# Designing an antibody against Cofilin-1B

The target, Cofilin-1B from *Dictyostelium discoideum*: MSSGIALAPNCVSTFNDLKLGRKYGGIIYRISDDSKEIIVDSTLPAGCSFDEFTKCLPENECRYVVLDYQYKEEGAQKSKICFVAWCPDTANIKKKMMATSSKDSLRKACVGIQVEIQGTDASEVKDSCFYEKCTKI

The starting Fv, with heavy (HC) and light (LC) chains each numbered sequentially: VH: EVQLVQSGAEVKKPGESLKISCKGSGYNFAYHAIGWVRQMPGKGLEWMGLIFPYFSDTEYSPSFQGQVTISADKSITTAYLQWSSLKASDTAMYYCARVSPGMSFALDSWGQGTLVTVSS VL: DIVMTQTPLSSPVTLGQPASISCRSSQSLLENNGYNALSWLQQRPGQPPRLLIYEASSRFSGVPDRFSGSGAGTDFTLKISRVEAEDVGVYYCMQTFESPWTFGGGTKVEIK

Co-folded model of the target and the binder:
Amino acid sequence: MSSGIALAPNCVSTFNDLKLGRKYGGIIYRISDDSKEIIVDSTLPAGCSFDEFTKCLPENECRYVVLDYQYKEEGAQKSKICFVAWCPDTANIKKKMMATSSKDSLRKACVGIQVEIQGTDASEVKDSCFYEKCTKI
Amino acid sequence: EVQLVQSGAEVKKPGESLKISCKGSGYNFAYHAIGWVRQMPGKGLEWMGLIFPYFSDTEYSPSFQGQVTISADKSITTAYLQWSSLKASDTAMYYCARVSPGMSFALDSWGQGTLVTVSS
Amino acid sequence: DIVMTQTPLSSPVTLGQPASISCRSSQSLLENNGYNALSWLQQRPGQPPRLLIYEASSRFSGVPDRFSGSGAGTDFTLKISRVEAEDVGVYYCMQTFESPWTFGGGTKVEIK
């Protein structure tokens, strides 16, 4: 089944700028207002703090996020590219259904994602949640 | 092929509890909400609410909020409709139906219905 | 809540003749993506409902082409170009624009 939502032309190139070019520390994607495309909503600078990332998550709207998550494990600096599906409990259920049905087209286009995280409230997108998932790989 | 198979007819007395089921197959169960529709004898269709299994989200029509519980078990691809204390006025046919986001949330597949009869 | 009003309540029709069913909503069903969140369902006697038309005018898979939907905004129509015996039943419109989702009261199509 198709939702009819396409990727905007720059979705993949912006992802590659993060992955290959290290231009960004994160990318916020959303479904366009007319529901025809997934678009780049905003970007986070390379080296952005985790708090900068969480401030970009709206309280009652869905987003997809690619985050170059930085962490230390046994004293070593490490990173992993995380794909976050943000669908807060307070978002409209139709929008959550549409975001869920459209997720795979963006996820598959972002080759090189190492970790996936589902977030429905702030407790699910804490730094510790990312650390736990990243260190269990 | 998408199929929704509901549990069999029930004959109950007022005050008894009941949980009826709707098993989905032929599609990714978690990605589609399952709605419940009541049809009282000789009457039209009434929307009761839905569950979206991916997030375990429920939404109830105001007429049914607090009157029934809608739930799902993703591991067995089954949705449920449940009463804690049946009333005679709950006598009706109950349908489950699958929500299709790509068809502007139309109900594209329907179960066969479960007849619930509540009488003293 | 969006009120869905169907007319007529009953439509007796001679075999082979057209039938037309109206559905009016208390507010526009046009979504930002350009589609109306309006569907038509058929319930034959003793059977569960089945989807005929979605997005006001799109025919669902397996539905004969004698069924057509039209309209936009608040005013929608289901037409059966040549009624057959198997078309006897009750037809419902349904909106999925906003919660709670609501049905029209139904229109009974019967052979006279």

All structures and binding effects here are computed predictions, not laboratory measurements.

## Trial 1

Q: HC H32, in CDR-H1, only grazes target M1. Does HC H32->Y strengthen binding?

A: Yes, predicted binding strengthens slightly, and this becomes the running best. The tyrosine rests against target S101, as does neighbouring HC Y31 now. The longer side chain probably reaches this helix more easily.

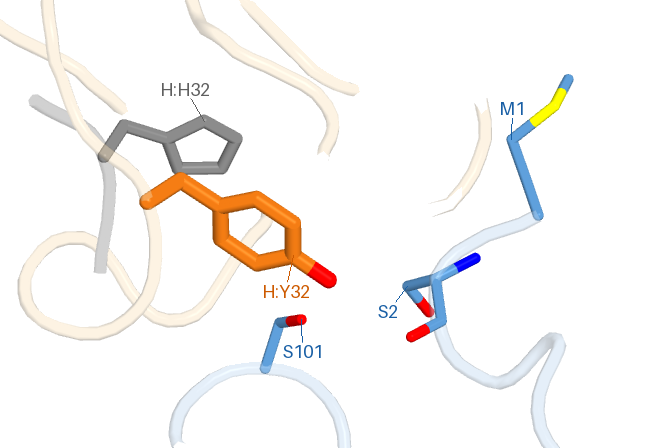
HC H32->Y beside target M1, S2 and S101, with the old side chain gray, the new one orange and target residues blue. Each close-up shows one of several predicted models, with close polar atoms joined by dashes; a bond that most other predictions lack is treated as absent in the text.

## Trial 2

Q: HC F55, in CDR-H2, lies against target C87, K96, Q118 and T120. What happens to binding with HC F55->D?

A: Predicted binding is roughly unchanged, so the running best stays. Aspartate forms a salt bridge with target K96 but sits near the negative D89. Repulsion and lost packing may cancel the gain.

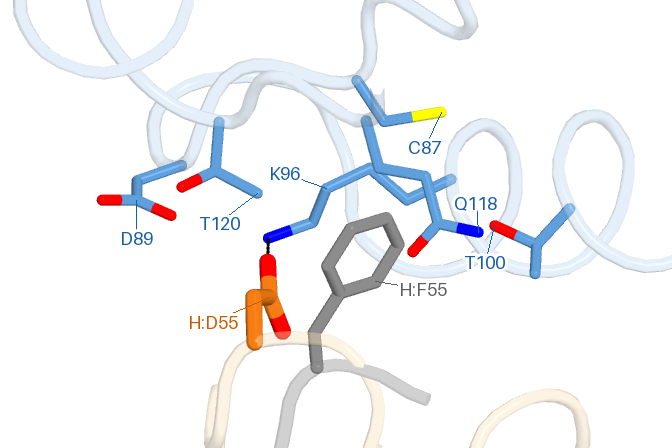
HC F55->D with target C87, D89, K96, Q118 and T120.

## Trial 3

Q: HC M103, in CDR-H3, contacts target M1. How would you characterise the impact of HC M103->F on the bound state?

A: Its modelled stability is essentially unaltered, and the change is dropped. The ring merely brushes target S3. The HC G102 backbone gains a hydrogen bond to that serine while HC P101 loses target M98, possibly an even trade.

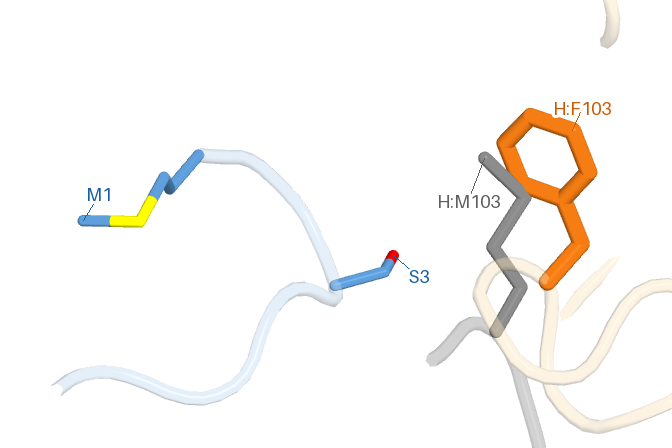
HC M103->F with target M1 and S3.

## Trial 4

Q: HC E59 (CDR-H2) touches target I93, LC Y35 (CDR-L1) touches target K36, and the backbone of LC F97 (CDR-L3) hydrogen-bonds to target K94. Weaker or stronger: the binder with HC E59->Y + LC Y35->M + LC F97->D?

A: Neither, by prediction, so the running best stands. The new tyrosine and methionine find no lasting partners, suggesting that the lost contacts matter little. The bond to target K94 survives, presumably because it uses the binder's backbone.

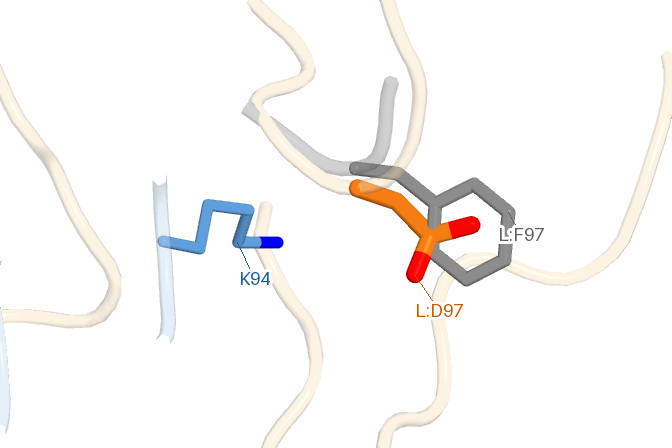
LC F97->D with target K94.

## Trial 5

Q: HC Y32 meets target S101, while HC F55 covers target C87, K96, Q118 and T120. Does HC Y32->N + HC F55->Q strengthen binding?

A: Yes, slightly in the prediction, and both changes carry forward. Asparagine has no stable contact, but glutamine hydrogen-bonds to target D89 and the C87 backbone while still touching T120. A neutral amide may suit this polar patch, although neither change is tested alone.

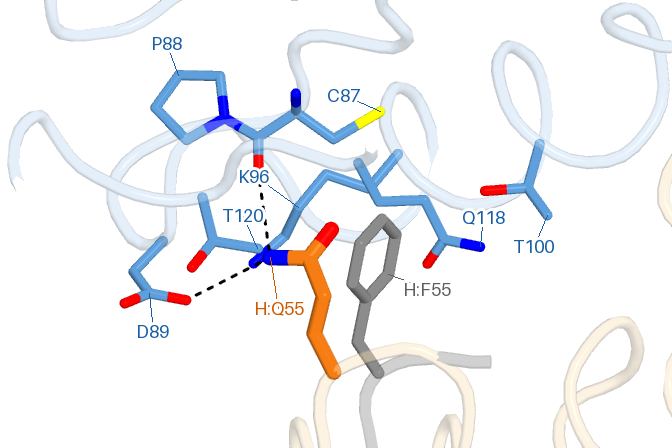
HC F55->Q with target C87, D89, K96, Q118 and T120.

## Trial 6

Q: LC N33, in CDR-L1, skims target D34, S35 and K36. What happens if we go with LC N33->S?

A: Nothing much happens to computed binding, and the running best stays. Serine makes similarly faint contact with target D34 and K36, so this position probably contributes little.

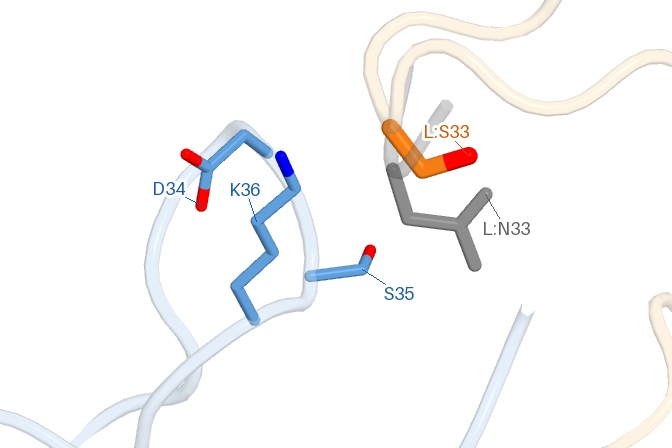
LC N33->S with target D34, S35 and K36.

## Trial 7

Q: HC D57, in CDR-H2, touches target I93 and forms a salt bridge with K96, close to the like-charged D89. How does HC D57->L affect the bound state?

A: The bound state is predicted to be destabilised, so aspartate stays. Leucine lies against target I93 and K96 but cannot pair with the lysine's charge. The salt bridge seems to be worth more than relief from the nearby repulsion.

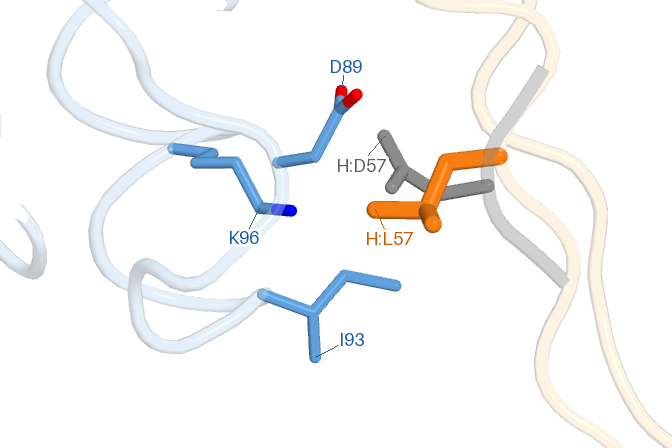
HC D57->L with target D89, I93 and K96.

## Trial 8

Q: HC Y31, in CDR-H1, touches target T100 and hydrogen-bonds to K103. HC Q55 bonds to target C87 and D89 and touches T120. Weaker or stronger: the binder with HC Y31->N + HC Q55->D?

A: Neither, as modelled, and the pair is set aside. Asparagine keeps target T100 but loses K103, while aspartate forms a salt bridge with target K96, near D89. The new charge pair may offset the lost hydrogen bonds.

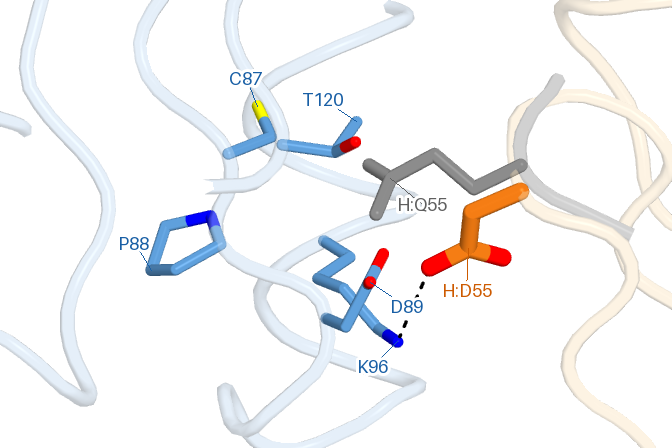
HC Q55->D with target C87, D89, K96 and T120.

## Trial 9

Q: HC N32 has no lasting partner, HC F52 (CDR-H2) sits against target K96, M97 and T100, and the LC F97 backbone bonds to target K94. Does HC N32->Y + HC F52->L + LC F97->Y strengthen binding?

A: Yes, predicted binding strengthens, and all three enter the running best. HC Y32 regains target S101 and hydrogen-bonds to the M1 backbone. HC L52 and LC Y97 keep their predecessors' contacts. The restored tyrosine plausibly helps, as in trial 1, and leucine may fit the helix more comfortably, but the contributions cannot be separated.

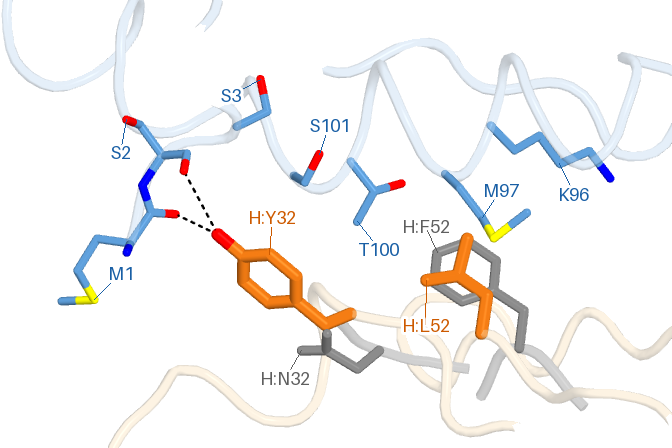
HC N32->Y + HC F52->L with target M1, K96, M97, T100 and S101.

## Trial 10

Q: LC N33 now rests against target D34. What happens to binding with LC N33->S in this setting?

A: It is expected to stay about the same, so asparagine remains. Serine only grazes target D34 and K36, again suggesting that little depends on this position.

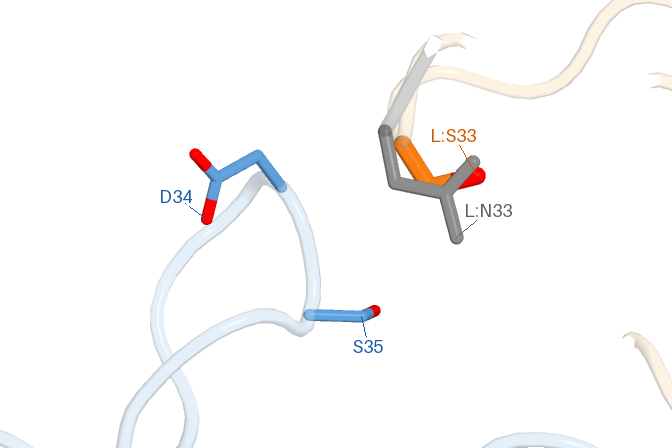
LC N33->S with target D34 and S35.

## Trial 11

Q: HC Y31 contacts target T100, K103 and D104; HC Q55 contacts target C87, Q118 and T120; and LC Y35 touches target K36. What is the impact of HC Y31->N + HC Q55->N + LC Y35->D on the bound state?

A: Its computed stability hardly moves, and the running best holds. HC N31 keeps target T100 and hydrogen-bonds to D104, while LC D35 forms a salt bridge with target K36. The shorter HC N55 loses the bond to target C87, so gains and losses may balance.

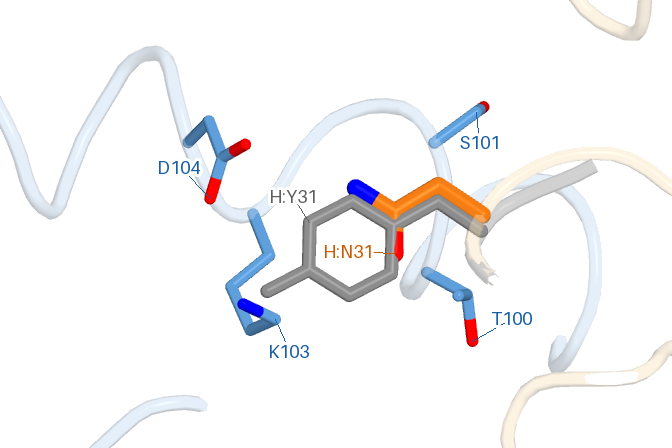
HC Y31->N with target T100, S101, K103 and D104.

## Trial 12

Q: In CDR-H3, HC P101 presses against target M97, M98 and S101, and HC F105 against target K94, M97 and M98. Weaker or stronger: the binder with HC P101->Y + HC F105->G?

A: Much weaker in the prediction, and both are discarded. Tyrosine keeps proline's partners, reaches target S3 and hydrogen-bonds to S101, but glycine scarcely reaches target K94, and the binder shifts on the target. Losing aromatic cover over the methionines is a likely cause. Removing proline and adding glycine could also loosen the loop, so neither change can be blamed alone.

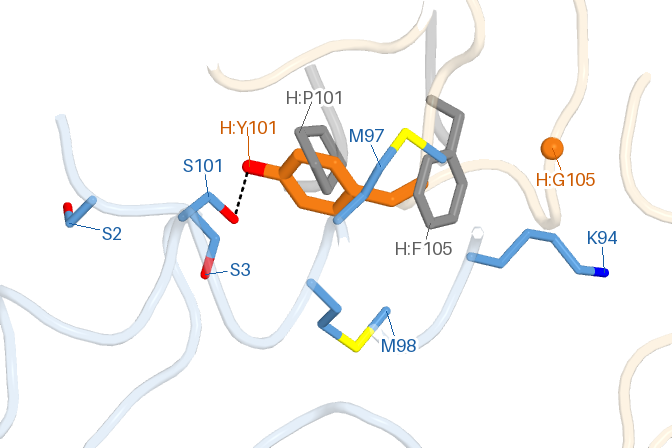
HC P101->Y + HC F105->G with target S3, K94, M97, M98 and S101.

## Trial 13

Q: HC Y31 lies along target T100, K103 and D104, and HC Q55 bonds to the target C87 backbone while touching Q118 and T120. Does HC Y31->E + HC Q55->F strengthen binding?

A: No, predicted binding gets weaker, and the running best stays. Glutamate gains a salt bridge with target K103 and a backbone hydrogen bond with T100, but approaches the acidic D104. Phenylalanine contacts target C87, T100 and T120 without glutamine's hydrogen bond. Repulsion, the missing bond or both could be responsible.

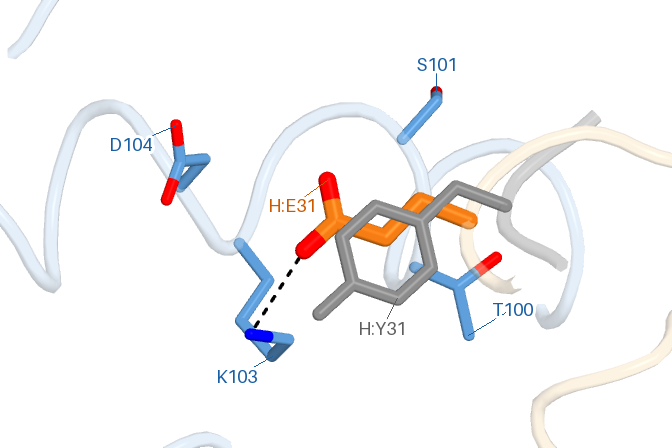
HC Y31->E with target T100, S101, K103 and D104.

## Trial 14

Q: HC Y31 hydrogen-bonds to target K103 and also touches T100 and D104. What happens if we go with HC Y31->R?

A: Modelled binding gets weaker, so tyrosine stays. Arginine forms a salt bridge with target D104 and a backbone hydrogen bond with S101, but lies near the positive K103. This mirrors trial 13: with opposite charges adjacent on the target, either charge on the binder probably meets some repulsion.

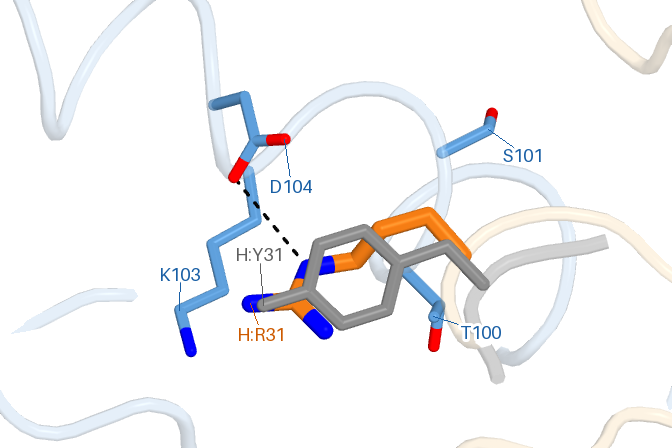
HC Y31->R with target T100, S101, K103 and D104.

## Trial 15

Q: HC Q55 bonds to target C87 and touches Q118 and T120, whereas LC N32 (CDR-L1) has no regular contact. How would you characterise the impact of HC Q55->N + LC N32->Y?

A: The bound state is predicted to be destabilised, and neither change is kept. HC N55 only brushes target K96 and Q118, and LC Y32 finds no stable partner. The shorter amide may cost binding here and be compensated in trial 11, though an indirect effect of the tyrosine remains possible.

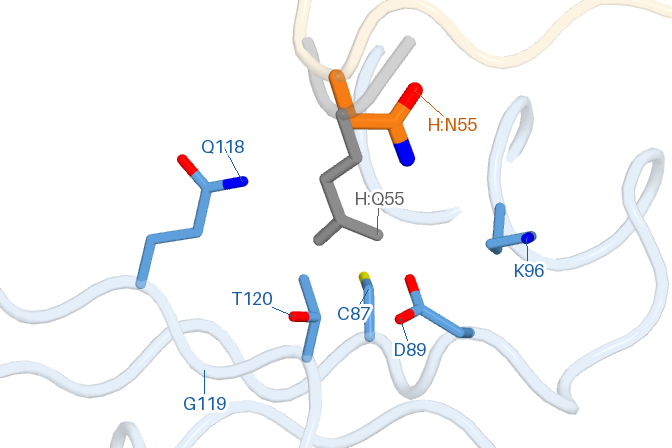
HC Q55->N with target C87, K96, Q118 and T120.

## The overall best

The best design comes from trial 9 and is predicted to bind far better than the start. It carries HC H32->Y + HC F52->L + HC F55->Q + LC F97->Y, and its interface is modelled with confidence.

Its sequence: VH: EVQLVQSGAEVKKPGESLKISCKGSGYNFAYYAIGWVRQMPGKGLEWMGLILPYQSDTEYSPSFQGQVTISADKSITTAYLQWSSLKASDTAMYYCARVSPGMSFALDSWGQGTLVTVSS VL: DIVMTQTPLSSPVTLGQPASISCRSSQSLLENNGYNALSWLQQRPGQPPRLLIYEASSRFSGVPDRFSGSGAGTDFTLKISRVEAEDVGVYYCMQTYESPWTFGGGTKVEIK

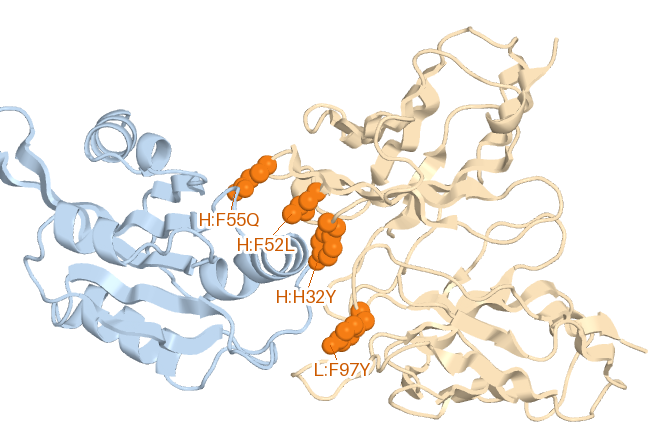
The final complex, with the target pale blue, the binder pale orange and side chains that differ from the start as orange spheres.

## What this target wants

The predictions favour hydrophobic cover over the helix bearing target M97 and M98. HC P101 and HC F105 contact both methionines, while HC A33, HC L50, HC L52 and LC W101 gather around the first. The nearby lysines take acidic partners: HC D57 pairs with target K96, and LC E31 with target K94, which also bonds to the backbones of LC T96 and LC Y97.

Around this core, the predictions favour uncharged side chains with the reach to form hydrogen bonds. Tyrosine at HC 32 gives a slight predicted gain on its own, whereas glutamine at HC 55 is supported only in combinations. HC Y31 bonds to target K103, and HC Y54, never varied, to target Q118. LC 33, LC 35, HC 59 and HC 103 appear tolerant of the replacements tried.

The predictions argue against a charge at HC 31, against trading the HC D57 salt bridge for hydrophobic contact and, most strongly, against giving up the CDR-H3 proline and phenylalanine together.